A tyrosine in a loop, beside a leucine and a phenylalanine from a helix, marked the site where a nanobody was modelled against a bacterial DUF3293 domain-containing protein. All structures and binding effects described here were computed rather than measured, and they may be mistaken.

Target sequence: MNPVYFETHFKTPTYIKNWPNEFAIITAYATTGEVWTEERNNQADNNLKSELLKQSGWVERLIGYSPTTGHAEPGWATAISFDIACNIGQLFYQDAIYYVESNQLYVSFCDHRRFKVFVESFQARIESRL

Starting nanobody: EVQVVESGGGLVQPGGSLRLSCAASGFPSTSRMGRLGWYRQAPGNQHERVAIIKRGGSADYPDSVKGRFTISRDNAKNTGYLQMNSLKSEDTAVYYCATVILDEYGNRELYWGQGTQVTVSS

The two are predicted to dock like this:
């Protein structure tokens, strides 16, 4: 598994008061090594949001970023099961997704290798703003 | 309108076999099917991944069906297939096909079929 998955931090454009006990964090943005137009990334992002809203009544904007490089990618936090999150990630061409369970942040491959690998406490990785 | 239609479901005895088909249509010739997956849902359960196949033919399976089920595709016909062998009562479910349609600009849109019932009963 790529070591960069373990460095990711998160921020929200708006304050989220009550995080679900279990939720996934998924992106549809271009994979590493590809460069997409803003329009193409936005279309993929909107298509992902639409699919997640079919699965859950809780879908919130979350931005994953590297504290080392500052690289940031928009994504979605959504209250769905680990298996459903991996299935959607796989269909949206993502190698991995993040999952939060009882304030513990995990990363996982989306395919048959799917397994929650501990990263850190989610509260230590989320930049909370009021 | 893009349509995704499953067929081939039915009633079969344990140990038997079925072959499901998933046909996609209603998109322009400049678009193509990307990834195609099969998922199933039994009453009271959430969707379970059964198989997924990339356009190039690389396939992925969960342990529950590995060795018994085989996904394949015919890109010229915009059709995917699921060969299910050695069926068990626990395979009883509605089976759904999902596929991604890719346009020439790389935009991706996910479509689901309506489902086909598979019943494995003695």

Residues are numbered sequentially along each chain, not by an antibody scheme. The tyrosine was target Tyr93, and its neighbours were Leu91 and Phe92. Each design was made from the running best, initially the starting nanobody.

The first design, Arg35Pro in CDR1, was predicted to be severely damaging. The arginine had rested against target Tyr93 and formed hydrogen bonds with the backbone of target Gln90 and, through its own backbone, with Tyr93. Proline cannot donate hydrogen bonds, which may have contributed to the lack of a reliable binding mode.

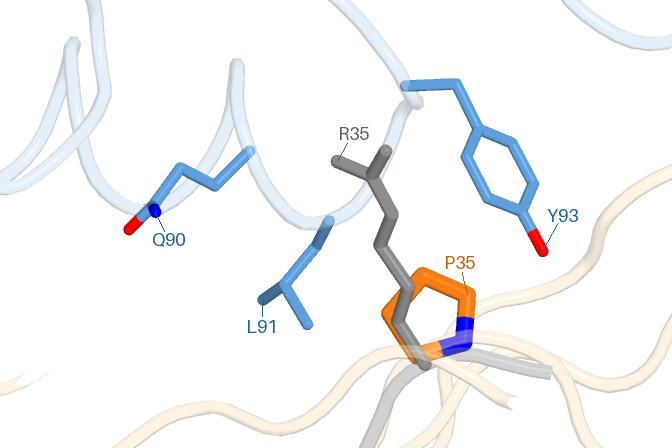
Arg35Pro is shown with the old side chain in gray, the new one in orange, and target Gln90, Leu91 and Tyr93 in blue. The close-ups each come from a single predicted structure, whose polar contacts are dashed; the discussion ignores those that don't recur across predictions.

Met33Pro/Arg35Pro/Leu102Glu underperformed the starting nanobody in silico. Pro35 lay against target Leu91 and Tyr93, without the arginine's hydrogen bonds. Binder position 33 made no lasting contact before or after, and Glu102 in CDR3 only grazed Tyr93, as the leucine had.

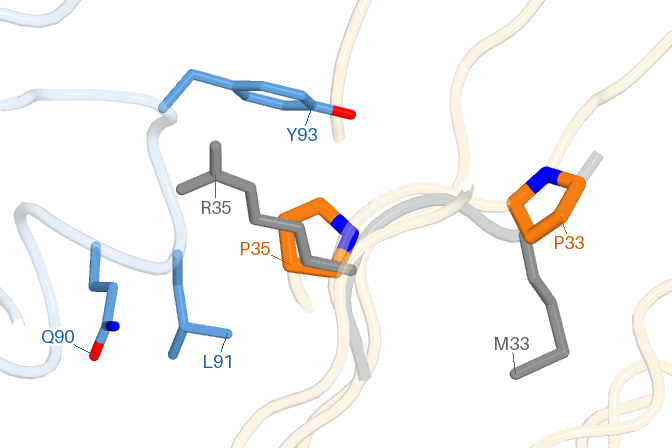
Arg35Pro and Met33Pro are shown with target Gln90, Leu91 and Tyr93.

Asp60Lys/Val100Leu/Asn107Pro was computed to be highly unfavorable. Asp60 in CDR2 had hydrogen-bonded to target Gln90 and His112. In CDR3, Val100 had touched target Tyr93, and Asn107 had hydrogen-bonded to target Gln43. The variant could not be placed with confidence, and no single mutation could be blamed.

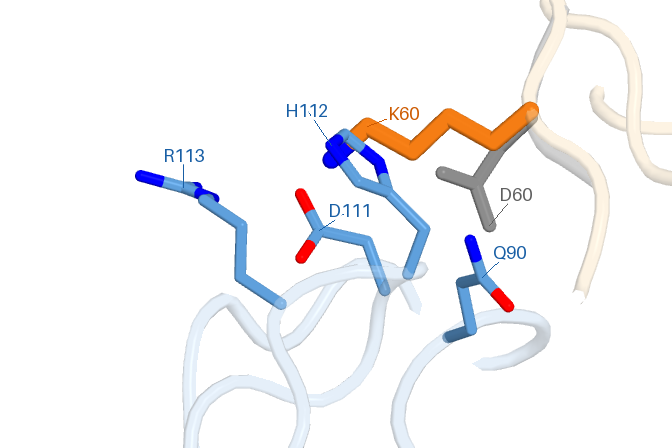
Asp60Lys is overlaid on the earlier design's pose, near target Gln90, Asp111, His112 and Arg113.

Asp60Asn was expected to reduce affinity sharply. The aspartate sat near the negative charge of target Asp111, so a neutral side chain of similar shape might have seemed harmless, yet no convincing complex emerged. Its hydrogen bonds to target Gln90 and His112, including the histidine's backbone, may have depended on a carboxylate.

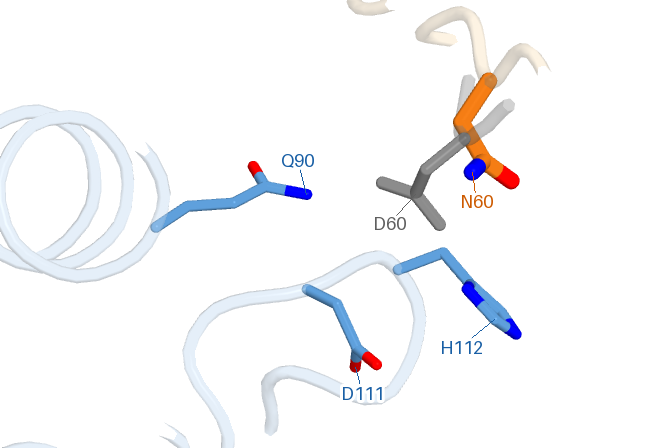
Asp60Asn is shown beside target Gln90, Asp111 and His112.

Arg108Gln in CDR3 was predicted to be very damaging. The arginine had leaned on target Trp36 and Tyr93, with its backbone hydrogen-bonded to target Asn47 and its charge close to target Arg40. Glutamine removed that like charge but left the binding mode uncertain, perhaps because a shorter, polar side chain suited the aromatic surroundings poorly.

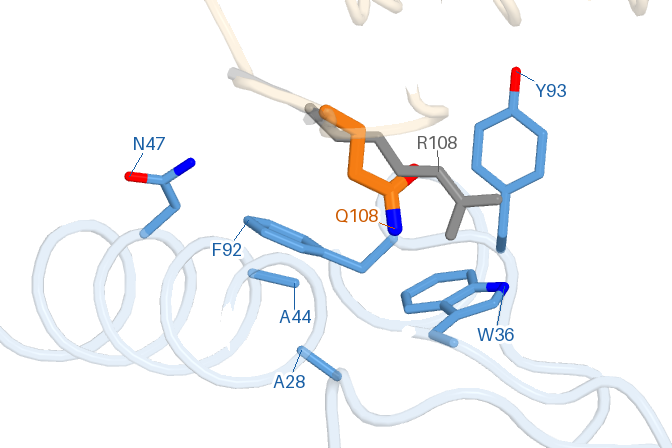
Arg108Gln is shown among target Trp36, Ala44, Asn47, Phe92 and Tyr93.

Arg108Met was expected to enhance affinity, and it became the running best. Methionine nestled against target Ala44, Phe92 and Tyr93, while its backbone hydrogen-bonded to target Gln43 and Asn47. The contact with target Trp36 disappeared, as did binder Asn107's hydrogen bond to Gln43. Since glutamine had also removed the charge, the gain probably required methionine's flexible, nonpolar side chain.

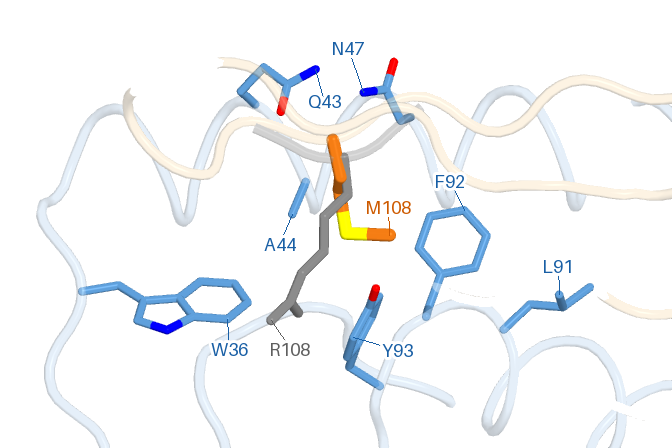
Arg108Met is shown among target Trp36, Gln43, Ala44, Asn47, Phe92 and Tyr93.

With Met108 carried forward, Asp60Gly greatly underperformed in silico. Glycine had no side chain to reach target Gln90 or His112, and the nanobody found no dependable position. Added backbone flexibility could also have played a part.

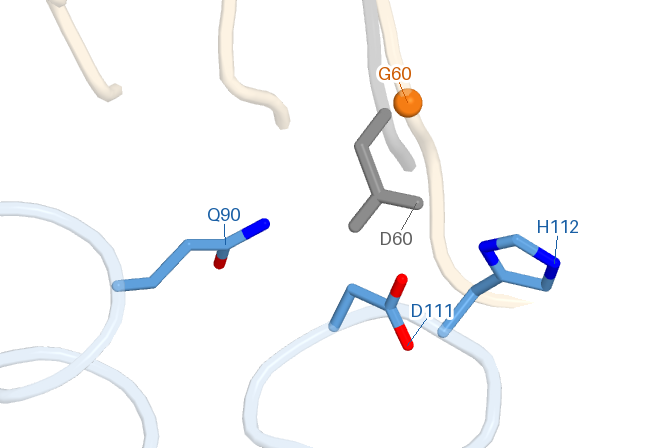
Asp60Gly is shown beside target Gln90, Asp111 and His112.

Gly106Ser/Asn107Ala/Met108Gln was expected to hurt considerably. In the running best, this CDR3 stretch had hydrogen-bonded to target Arg40 through the backbone of Gly106, touched target Gln43 through Asn107, and supplied the methionine's nonpolar contacts. No trustworthy complex remained. Gln108 was a suspect given its earlier result, but the three effects could not be separated.

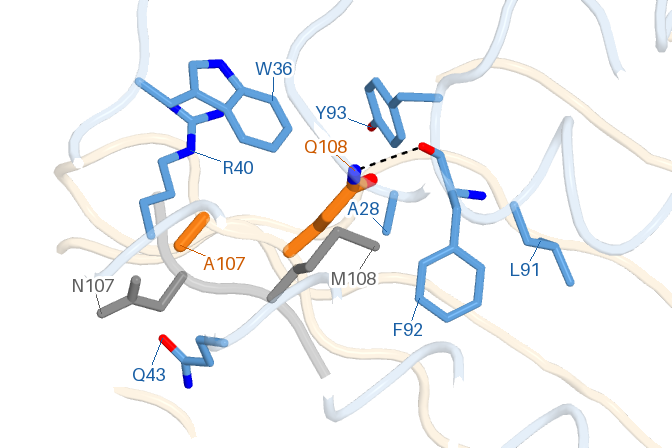
Met108Gln and Asn107Ala are shown with target Trp36, Arg40, Gln43, Phe92 and Tyr93.

Arg35Tyr was computed to be strongly unfavorable. Tyrosine can both stack and hydrogen-bond, but no clear binding mode emerged to replace the arginine's contacts with target Gln90 and Tyr93. A broad, rigid ring may have fitted poorly where a slender chain had lain.

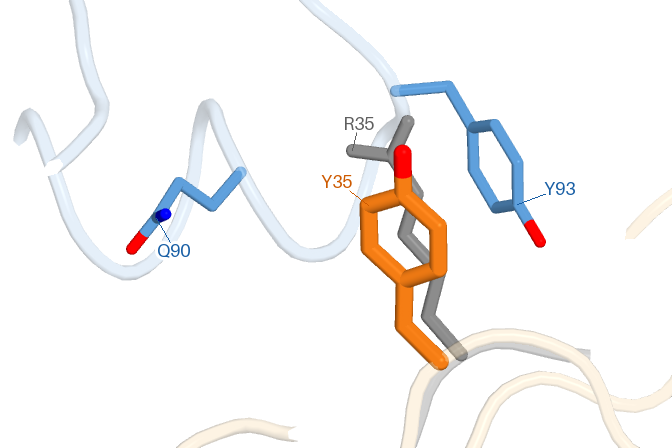
Arg35Tyr is shown next to target Gln90 and Tyr93.

Leu110Asn in CDR3 was expected to reduce affinity greatly. The leucine had sat against target Glu51, Leu91 and Phe92, and the variant's placement was uncertain. Asparagine is similar in size, but burying an amide against hydrophobic side chains costs it hydrogen bonds to water, a likely reason for the loss.

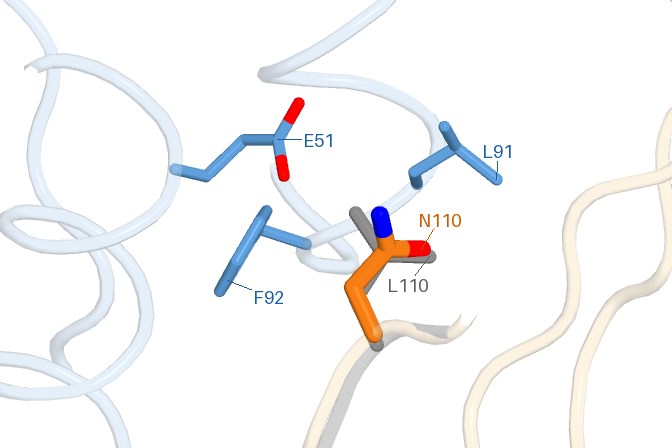
Leu110Asn is overlaid on the earlier design's pose, with target Glu51, Leu91 and Phe92.

Ser58Glu in CDR2 was predicted to be tolerated, faring about the same as the running best. Neither side chain engaged the target consistently, which probably explained why the added charge mattered little. The mutation was not kept.

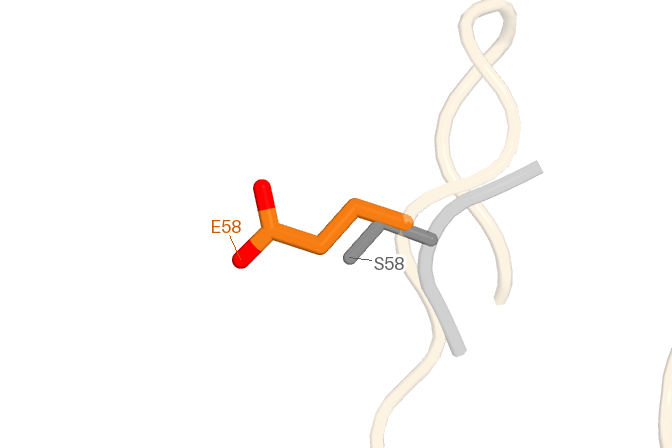
Ser58Glu is shown with no target residue near enough to draw.

Gly34Gln in CDR1 was predicted to be highly damaging. The glycine had only brushed target Tyr93, so contacts did not explain why the complex became unreliable. The loop may have needed glycine's small size or unusual backbone angles.

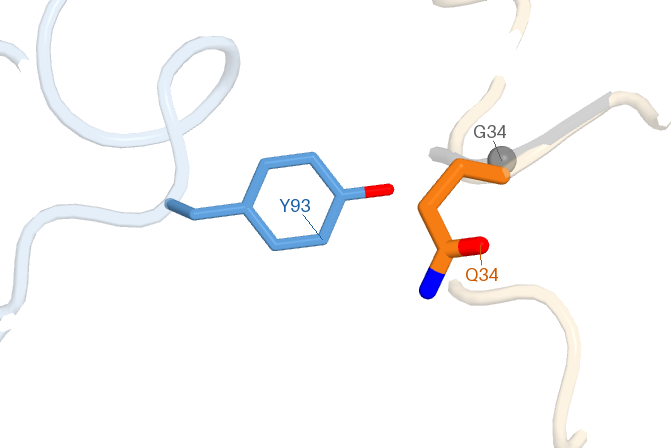
Gly34Gln is overlaid on the earlier design's pose, near target Tyr93.

Arg35Gly/Ile52Thr/Leu110Thr underperformed in silico by a wide margin. It removed the arginine side chain beside target Tyr93 and put smaller, more polar threonines where Ile52 in CDR2 had met target Gln90 and Leu91, and where Leu110 had covered target Leu91 and Phe92. No credible arrangement resulted, plausibly from the combined loss of packing.

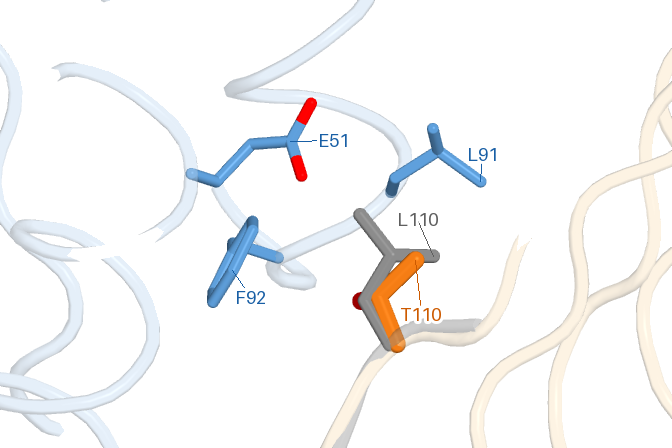
Leu110Thr is overlaid on the earlier design's pose, with target Glu51, Leu91 and Phe92.

Met33Pro/Arg35Pro/Leu102Glu, now made alongside Met108, was predicted to be advantageous and became the running best. Pro35 again lay against target Leu91 and Tyr93, and Pro33 again had no lasting contact. This time, however, Glu102 formed a salt bridge with target Arg40 and a hydrogen bond with Tyr93, while binder Met108 gained packing against target Asn47.

The same trio had been unfavorable with Arg108, so its value depended on binder position 108. Replacing that arginine may have freed Glu102 to pair with the target's arginine, although no design isolated the glutamate's contribution.

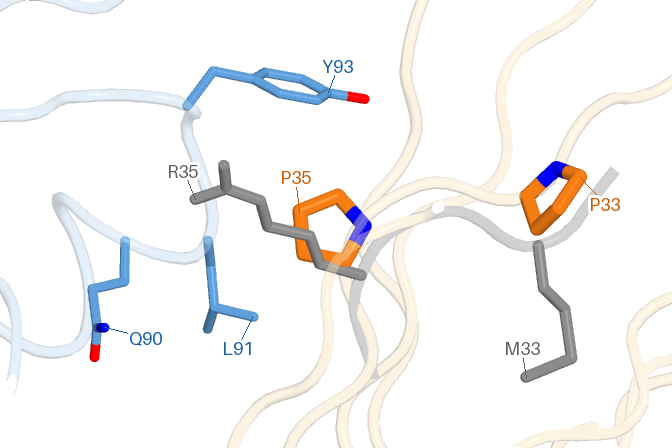
Arg35Pro and Met33Pro are shown with target Gln90, Leu91 and Tyr93.

On this four-mutation background, Asp60His was expected to hurt badly. Histidine can form hydrogen bonds, but it is bulkier than aspartate and lacks the negative charge. It apparently could not reproduce the links to target Gln90 and His112, and no well-defined complex was obtained.

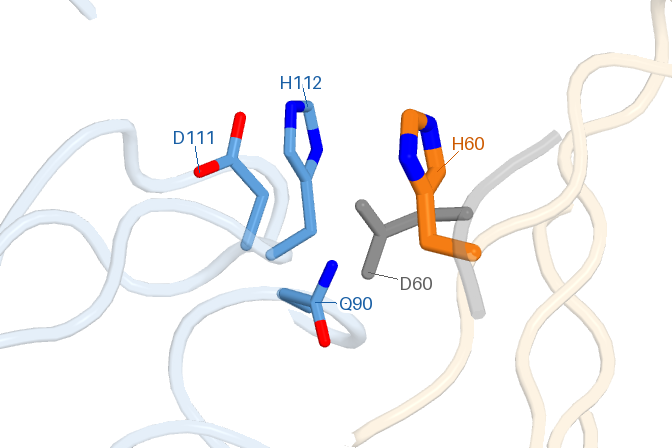
Asp60His is shown beside target Gln90, Asp111 and His112.

Pro35Asn was computed to be about neutral. Asparagine gave up the contact with target Leu91, stayed against target Tyr93 and restored a hydrogen bond to the backbone of target Gln90. Elsewhere, binder Arg55 and Glu102 settled against Tyr93, Arg55 approached the like charge of target Arg40, and Met108 lost its packing against target Asn47. These changes seemed to cancel, and Pro35 stayed.

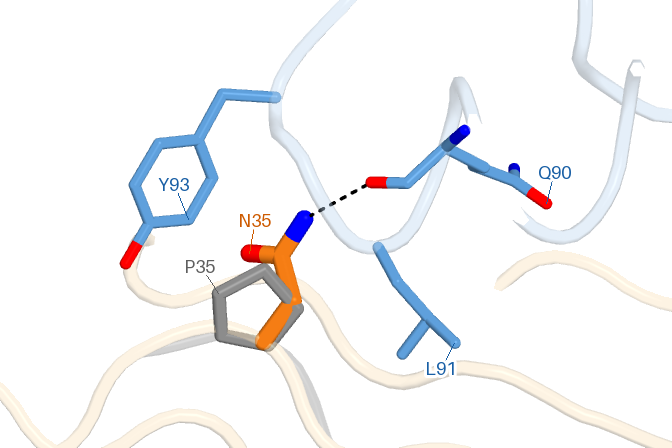
Pro35Asn is shown with target Gln90, Leu91 and Tyr93.

The best design overall was Met33Pro/Arg35Pro/Leu102Glu/Arg108Met, which far outperformed the starting nanobody in silico and had a confidently predicted interface.

Final nanobody: EVQVVESGGGLVQPGGSLRLSCAASGFPSTSRPGPLGWYRQAPGNQHERVAIIKRGGSADYPDSVKGRFTISRDNAKNTGYLQMNSLKSEDTAVYYCATVIEDEYGNMELYWGQGTQVTVSS

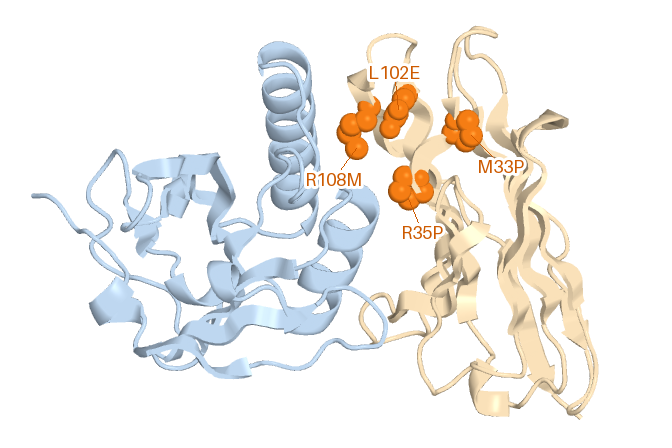
The whole final complex is shown with the target in pale blue, the binder in pale orange, and the side chains that differ from the start as orange spheres.

The predictions favored a binder that covered target Leu91, Phe92 and Tyr93 with nonpolar side chains, notably methionine at 108 and leucine at 110. Around that patch, they favored aspartate at 60, facing target Gln90 and His112, and, together with Pro33, Pro35 and Met108, glutamate at 102, facing target Arg40. In that setting, binder position 35 accepted either proline or asparagine. Framework residues Tyr39, Gln46, Arg49 and Trp112 also contacted the target but were never varied.

The changes to avoid, by these predictions, were replacing Asp60, putting a polar amide at 108 or 110, and introducing tyrosine at 35 or glutamine at 34. Proline at 35 was favored only with its partner mutations, so a combination rejected on one background deserved another test once a neighbouring residue had changed.